# Side-chain swaps in a nanobody against phosphoglycerate mutase

The target is 2,3-bisphosphoglycerate-dependent phosphoglycerate mutase from Rhodobacterales.

Target sequence: MTLRLILTRHAKSSWGDPEQPDHARPLNDRGRRSADRIGRWLAENGHAPKVACLSTALRAVETWEGIAPRLGGKVDEVWDKALYHSSPETMLSVLGHQAPETVILIAHNPGMGSLAQLLAEDPPQRAEFDYFPTCATLILDFDAESWAGIEPLGGRVVDFIVPRDLTD

Starting nanobody, numbered sequentially along the chain: QVQLVESGGGLVQAGGSLRLSCAASGFTSSIFFMGWYRQAPGKQRELVAAIDSEGDIDYADFVEGRFTISRGNAKNTVYLQMNSLSVEDTAVYYCATNTAVAIFDSAFYWGQGTQVTVSS

Computed backbone of the complex, before any changes:
Amino acid sequence: MTLRLILTRHAKSSWGDPEQPDHARPLNDRGRRSADRIGRWLAENGHAPKVACLSTALRAVETWEGIAPRLGGKVDEVWDKALYHSSPETMLSVLGHQAPETVILIAHNPGMGSLAQLLAEDPPQRAEFDYFPTCATLILDFDAESWAGIEPLGGRVVDFIVPRDLTD
Amino acid sequence: QVQLVESGGGLVQAGGSLRLSCAASGFTSSIFFMGWYRQAPGKQRELVAAIDSEGDIDYADFVEGRFTISRGNAKNTVYLQMNSLSVEDTAVYYCATNTAVAIFDSAFYWGQGTQVTVSS
């Protein structure tokens, strides 16, 4: 069967409050606009996740809050503190517990960019794929029966987008 | 324990340049960001520029492309290149960092500051 994974790095965050804990750091205005643009793009292109696996960091929460209103249908939210500054291996573990449905995963670099490199069969030939900027969004399809069964380099790239590619 | 040491401040004529350096030491866990803040006489401390562990950079609007933040090769040093300085840039410049101290907790540290004075 075909399993679709949407990988999104959280949108741009603020350092305006220097005493704020990193986990509690919010998006800045540019980040909020980027999350909205990505949400609209996902909806317009028919990329509708059934499950969202979300880091508990506020910047990931707010990225999802910008995306989710643009999507049609019900999305089950899985908030997992293990995704905060997590490794690719941890992201794969969290994903592996999900039902075989379309999943969006929102988390952090460098783990997110590393996971994208690990999974993509034919990486996009763009510099942005190498450094995976904030709100970069990658869509992969796997021929697998479960998320636990996906393999390195087994993801066919359906699309890759960054906020700079999009207009208001 | 955690120490931030700023250097590179001083007196410069308007239109001139300065390069600030900040070296962090004494921490036992990951640095989430390093940044520069400034406080002019009679004003509140404000962000100038920051670079975080994910490589993202944030500049205050008043920077207007004149300043550049960067990291040293060792990742425990941050620089602020300041060009086209004006009298309004006169302030004490502070290095700041935020480091992990627990899974969902972090500690915030200030340097002692370095004076930048721009003369007309």

All structures and binding effects here are model predictions, so experiments might show something different.

## Step 1: Ile57Glu

Q: What does Ile57Glu, in the binder's CDR2, do to the starting design?

A: The modelled interaction is about unchanged, and the starting design remains the baseline. Both residues hydrogen-bond to target Lys12 through their own backbone, which probably explains why the side chain matters little.

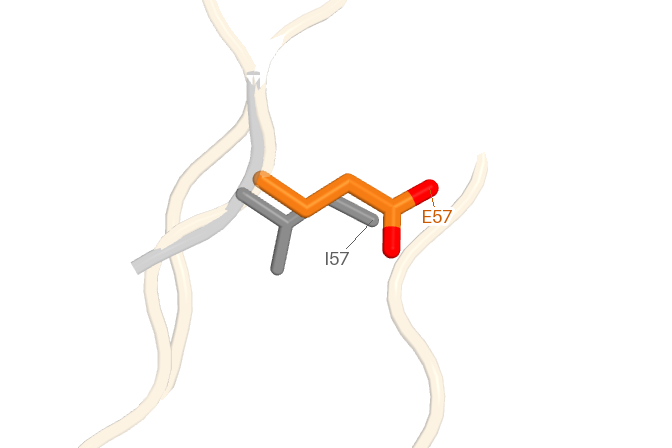
Ile57Glu, with the old side chain gray and the new one orange; target residues, blue in other close-ups, are too distant to appear. Dashes in these pictures mark polar contacts in a single prediction; some don't hold up in repeat predictions, and the text doesn't count them.

## Step 2: Asp52Trp

Q: How does Asp52Trp, also in CDR2, fare?

A: It is expected to be a much weaker binder and is dropped. Asp52 lies against target Trp15 and forms a salt bridge with target Arg25. Tryptophan gives up the negative charge and adds bulk. Either may matter, but the variant cannot be placed reliably enough to tell.

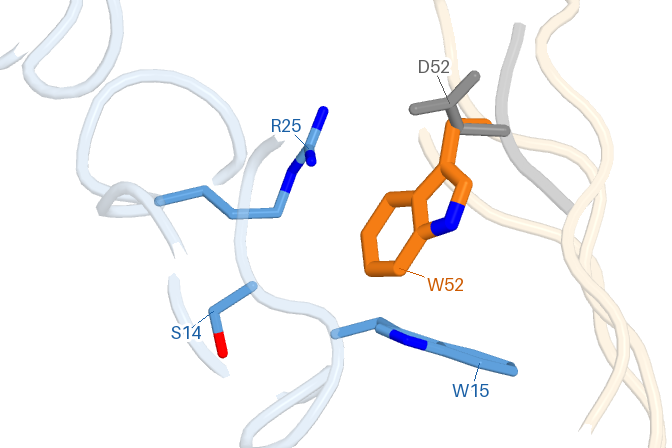
Asp52Trp beside target Ser14, Trp15 and Arg25.

## Step 3: Asn98Phe, Phe104Arg, Ser106Tyr

Q: What if CDR3 takes Asn98Phe, Phe104Arg and Ser106Tyr together?

A: The calculation strongly disfavors the trio, so the baseline stands. Binder Asn98 and Ser106 hydrogen-bond to the target backbone at Gln20 and Asp22, respectively, while binder Phe104 rests on target His23, Lys81 and Tyr84. No dependable arrangement emerges for the variant, and no single swap can be blamed.

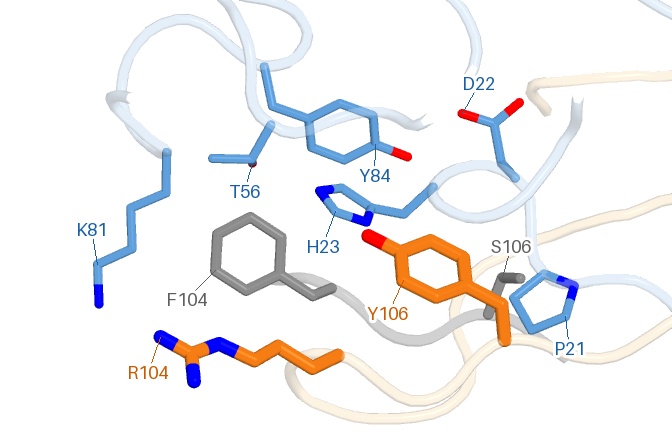
Phe104Arg and Ser106Tyr laid onto the baseline pose, near target Asp22, His23, Lys81 and Tyr84.

## Step 4: Phe108Leu

Q: Does removing a CDR3 ring with Phe108Leu matter?

A: It performs about equally in silico and is not kept. Leucine covers target Pro18 and Glu19 as phenylalanine does, suggesting that the ring is dispensable. Elsewhere, binder Leu47 reaches target Trp15, and binder Asn98 loses its hydrogen bond to target Gln20.

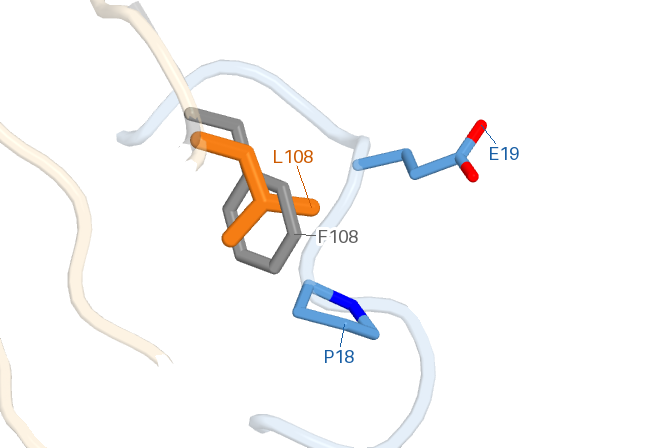
Phe108Leu with target Pro18 and Glu19.

## Step 5: Phe32Lys, Ser53Gly, Glu54Asn

Q: What comes of Phe32Lys in CDR1 with Ser53Gly and Glu54Asn in CDR2?

A: The set is expected to hurt badly and is discarded. In the baseline, Phe32 meets target Asp22 and His85, Ser53 only grazes that histidine, and Glu54 forms salt bridges with target Arg9 and Arg59. Neutral asparagine cannot replace that charge pairing. This is a plausible cause, though the swaps come together and yield no trustworthy pose.

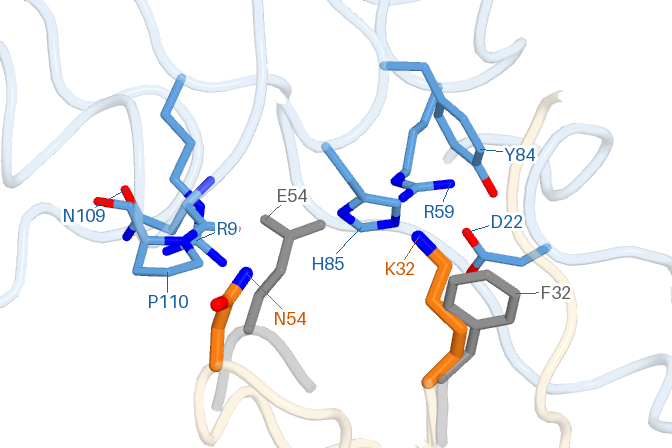
Glu54Asn and Phe32Lys laid onto the baseline pose, near target Arg9, Asp22, Arg59 and His85.

## Step 6: Ser106Asp

Q: What happens when Ser106Asp puts an acid into CDR3?

A: The modelled interaction gets stronger, and this becomes the baseline. Aspartate keeps serine's hydrogen bond to the backbone of target Asp22 and also leans on target Pro21. Binder Phe108 now reaches target Gln20 and Pro21, and binder Leu47 meets target Trp15. This closer fit seems to outweigh the lost hydrogen bond from binder Asn98 to target Gln20.

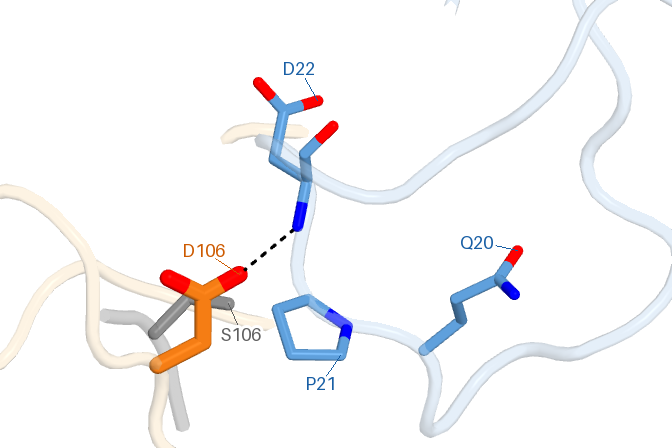
Ser106Asp beside target Gln20, Pro21 and Asp22.

## Step 7: Phe33Met

Q: With Asp106 in place, how does Phe33Met in CDR1 do?

A: It outperforms the baseline in silico and is carried forward. Phenylalanine touches target Trp15 and Pro18, methionine only Trp15. Binder Phe32, Asn98 and Asp106 gain packing against target His85, Trp15 and Asp22, respectively, while binder Phe108 leaves target Glu19, Gln20 and Pro21. The flexible methionine may let its neighbors settle more comfortably.

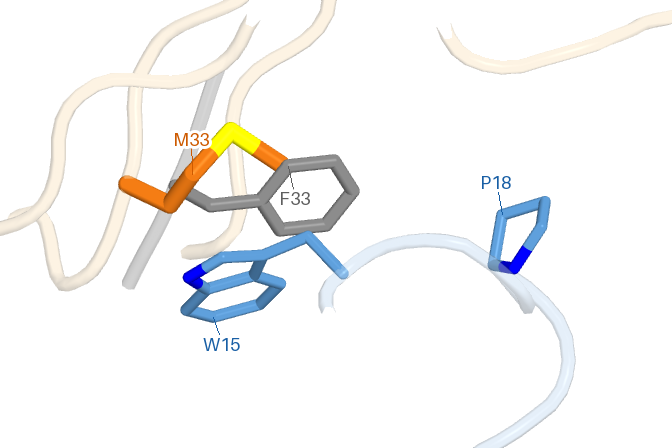
Phe33Met with target Trp15 and Pro18.

## Step 8: Met33Ala, Ala50Leu, Asp56Tyr

Q: What follows from Met33Ala in CDR1 plus Ala50Leu and Asp56Tyr in CDR2?

A: A far weaker binder is expected, so the baseline holds. Binder Met33 and Ala50 both contact target Trp15, and binder Asp56 pairs with target Arg9. The swaps could leave a gap, crowd the tryptophan and break the salt bridge, but with no reliable pose these remain possibilities.

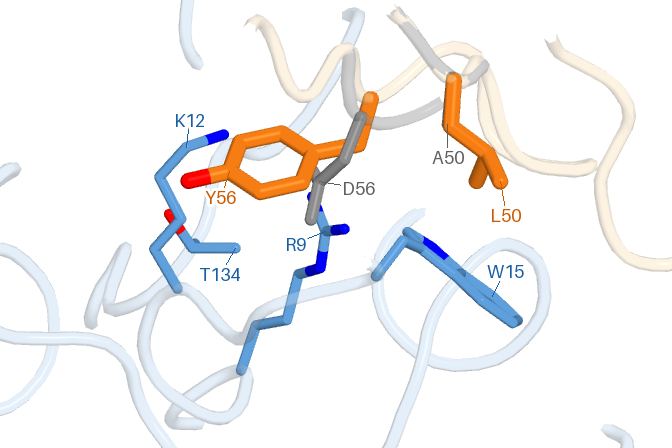
Asp56Tyr and Ala50Leu laid onto the baseline pose, near target Arg9, Lys12, Trp15 and Thr134.

## Step 9: Glu54His

Q: What is the effect of Glu54His alone in CDR2?

A: The modelled interaction gets much weaker, and glutamate stays. Glu54 bridges target Arg9 and Arg59 and hydrogen-bonds to target His10 and the backbone of target Asn109. Histidine retains only packing against Asn109. New CDR3 contacts from Ala100 and Ile103 do not compensate, which suggests that this arginine-lined pocket needs a negative charge.

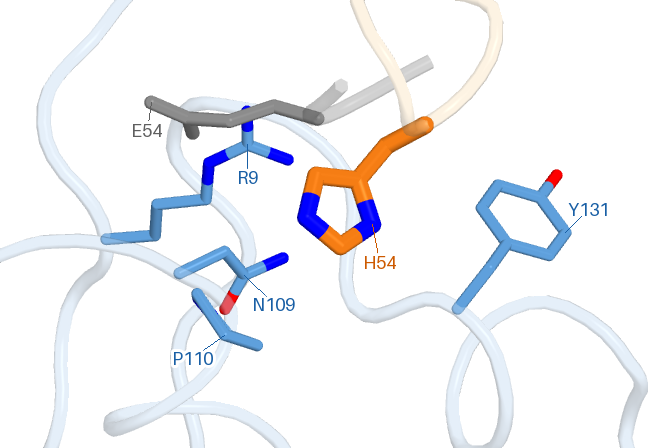
Glu54His, with the old binder laid onto the new pose, near target Arg9, Asn109, Pro110 and Tyr131.

## Step 10: Asp56Trp, Asp58Tyr, Phe108Leu

Q: How do Asp56Trp and Asp58Tyr in CDR2 combine with Phe108Leu in CDR3?

A: They underperform by a wide margin in silico and are set aside. Baseline Asp56 pairs with target Arg9, and binder Asp58 hydrogen-bonds to the backbone of target Trp15. The variant's placement is uncertain. Since Phe108Leu alone is neutral on an earlier baseline, turning the small acids into aromatics is the likelier cause.

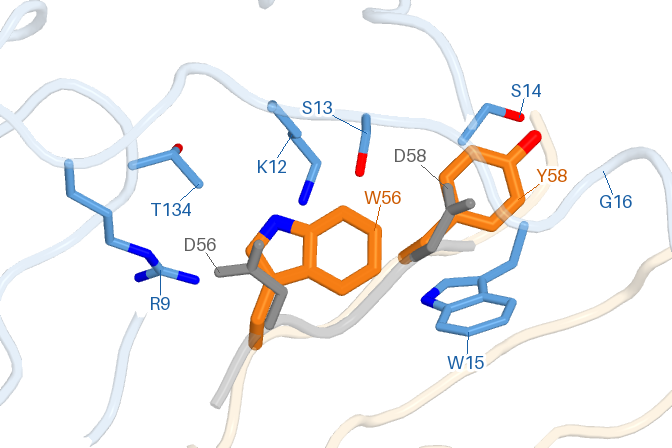
Asp56Trp and Asp58Tyr laid onto the baseline pose, near target Arg9, Lys12 and Trp15.

## Step 11: Phe104Met

Q: How does the design respond to Phe104Met in CDR3?

A: This swap is heavily disfavored by the calculation, so Phe104 remains. Its ring lies against target His23, Lys81 and Tyr84, whereas methionine finds no lasting partner. The binder shifts, losing packing at its own Phe32, Asp52 and Glu54. The flat, rigid ring may therefore help position the whole nanobody.

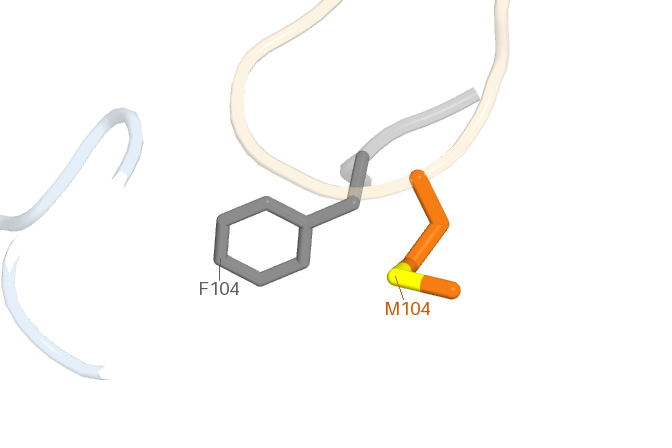
Phe104Met, with the old binder laid onto the new pose and no target residue near enough to draw.

## Step 12: Phe32Leu, Ile57Leu, Phe108Lys

Q: What about one swap in each CDR: Phe32Leu, Ile57Leu and Phe108Lys?

A: The variant is expected to be a stronger binder and becomes the baseline. Leu32 keeps contact with target Asp22 but not His85, Leu57 preserves the backbone hydrogen bond to target Lys12, and Lys108 stays on target Pro18 while leaving Trp15. Binder Asp52 regains its salt bridge with target Arg25, and binder Asp106 stops packing against target Asp22. The salt bridge may contribute, but no individual swap can take the credit.

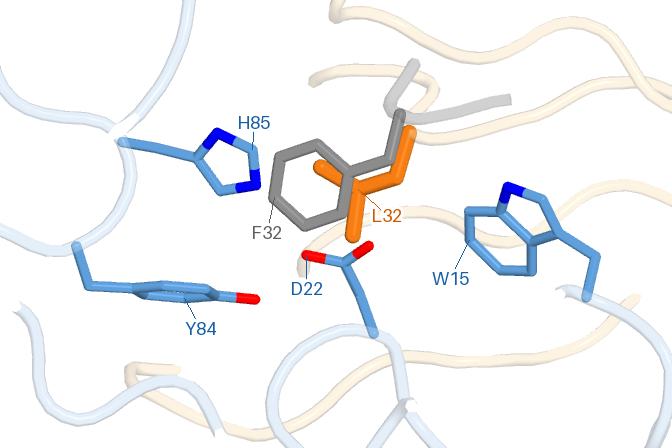
Phe32Leu with target Trp15, Asp22, Tyr84 and His85.

## Step 13: Asp52Met

Q: On this baseline, what does Asp52Met in CDR2 do?

A: It is expected to hurt greatly and is not adopted. Methionine still touches target Trp15 but loses aspartate's hydrogen bond to it and the salt bridge with target Arg25. Nearby, binder Glu54 lets go of target His10 and Arg59. Together with Asp52Trp, this suggests that hydrophobic contact cannot replace the carboxylate.

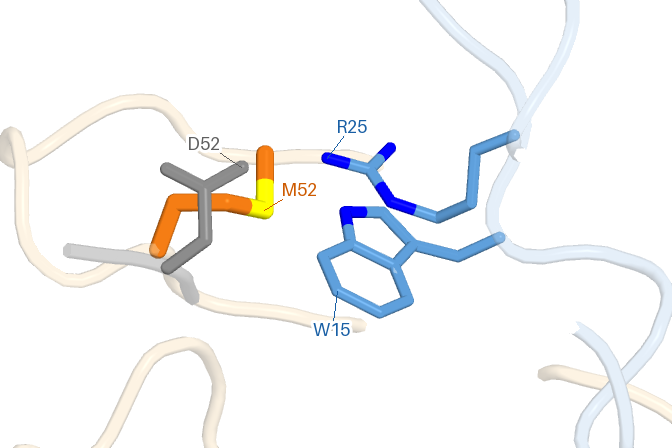
Asp52Met with target Trp15 and Arg25.

## Step 14: Glu54Leu, Asp58Thr, Asn98Lys

Q: Where do Glu54Leu and Asp58Thr in CDR2, with Asn98Lys in CDR3, lead?

A: The modelled interaction gets far weaker, and none is kept. Leu54 merely rests on target Asn109 and Pro110, without glutamate's polar network. Thr58 trades the hydrogen bond to target Trp15 for contact with target Lys12, and binder Asp52 disengages from target Trp15 and Arg25. Binder Lys98 gains a hydrogen bond to the backbone of target Gln20, and binder Lys108 a salt bridge with target Glu19, apparently too little to offset the CDR2 losses.

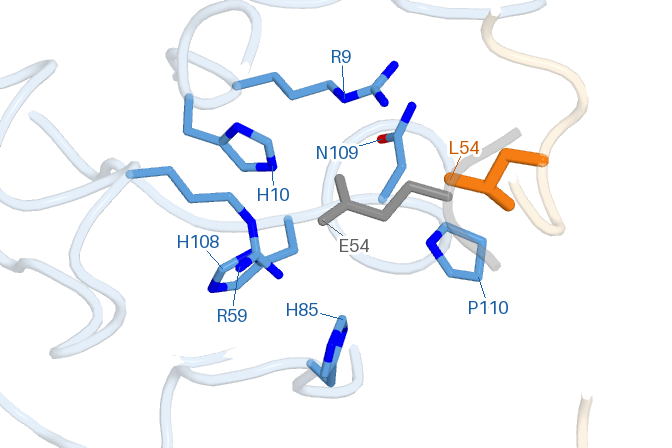
Glu54Leu among target Arg9, His10, Arg59, Asn109 and Pro110.

## Step 15: Asp58Ser, Asn98Ser, Phe104Tyr

Q: What results from Asp58Ser in CDR2 with Asn98Ser and Phe104Tyr in CDR3?

A: In silico the variant underperforms severely, leaving the baseline in place. Neither serine holds a stable contact, whereas Asp58 and Asn98 both engage target Trp15. The binder moves, and its Tyr104 meets target Pro110 instead of His23 and Lys81. The shortened side chains, the added hydroxyl or both could be responsible.

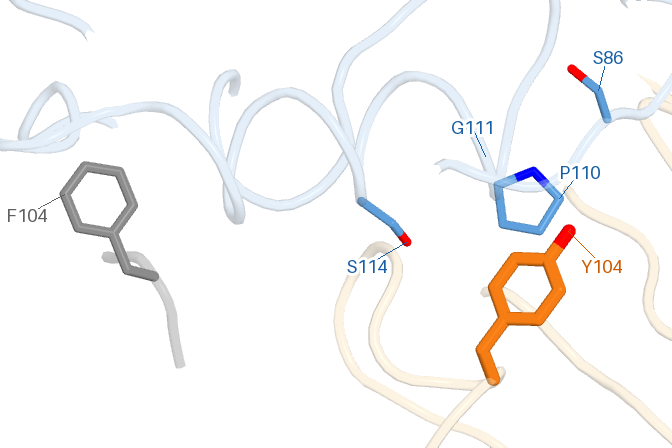
Phe104Tyr, with the old binder laid onto the new pose, near target Ser86, Pro110, Gly111 and Ser114.

## Step 16: Ile103Lys

Q: What does a positive charge from Ile103Lys in CDR3 bring?

A: The calculation shows no clear preference, so Ile103 stays. Isoleucine sits against target Lys81, while lysine only brushes target Lys81, Ala82 and Tyr84. That packing seems to contribute little, unlike that of the binder's adjacent Phe104.

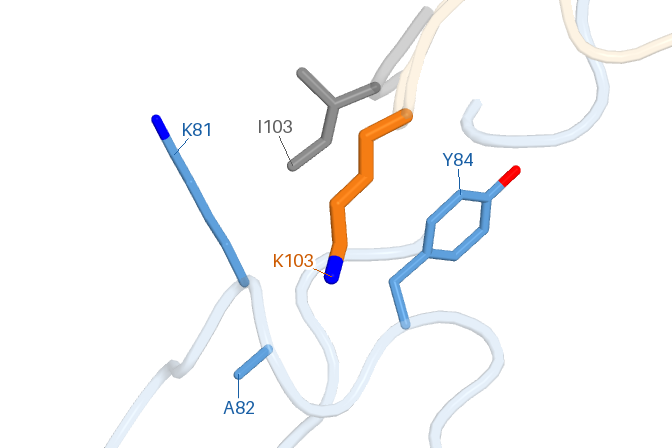
Ile103Lys near target Lys81, Ala82 and Tyr84.

## Step 17: Met33Tyr, Glu54Asn, Asp56Thr

Q: How does Met33Tyr in CDR1 fare with Glu54Asn and Asp56Thr in CDR2?

A: The combination is strongly disfavored by the calculation and is dropped. It puts a bulky ring where Met33 meets target Trp15 and removes the acids that pair with target Arg9 and Arg59. Lost charge would fit the other results at binder position 54, but the swaps are not separated and no convincing pose is found.

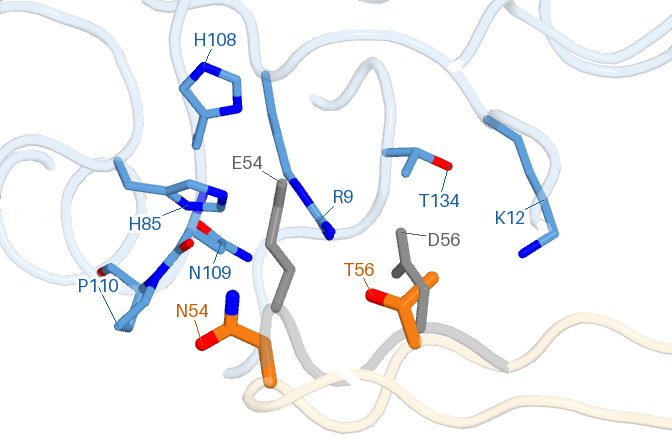
Glu54Asn and Asp56Thr laid onto the baseline pose, near target Arg9, Lys12, His108 and Asn109.

## The resulting design

The best design carries Phe32Leu, Phe33Met, Ile57Leu, Ser106Asp and Phe108Lys. It is expected to be a much stronger binder than the start, and its interface is predicted with confidence.

Final sequence: QVQLVESGGGLVQAGGSLRLSCAASGFTSSILMMGWYRQAPGKQRELVAAIDSEGDLDYADFVEGRFTISRGNAKNTVYLQMNSLSVEDTAVYYCATNTAVAIFDDAKYWGQGTQVTVSS

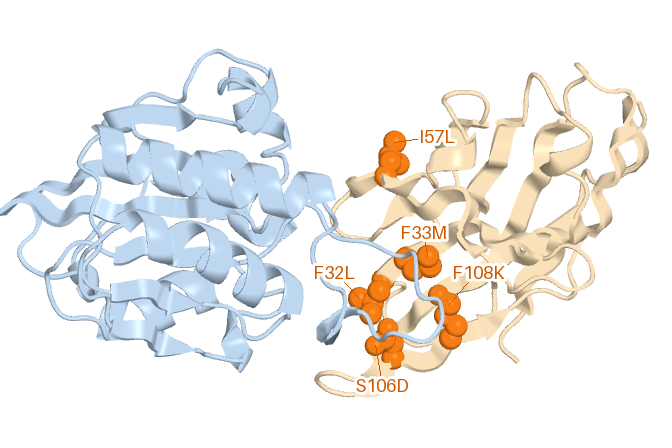
The final complex, with the target pale blue, the binder pale orange and the side chains that differ from the start as orange spheres.

## What this target wants from a binder

The predictions favor an acidic CDR2. Binder Glu54 pairs with target Arg9 and Arg59, and binder Asp52 with target Arg25; every replacement tried at either is strongly disfavored. Binder Asp56 and Asp58 also look worth keeping, though they are changed only in combinations.

Around target Trp15 and Pro18, the favored binder offers a flexible Met33, supported by Ala50, Asn98 and framework Tyr37, Leu47 and Trp110. In CDR3, the predictions prefer Phe104 against target His23 and Lys81, and Asp106 against target Pro21 and Asp22. Binder positions 57, 103 and 108 tolerate quite different side chains.

The calculations argue against exchanging the CDR2 acids for neutral or bulky residues and against replacing Phe104. They favor preserving those anchors while refining the fit around them.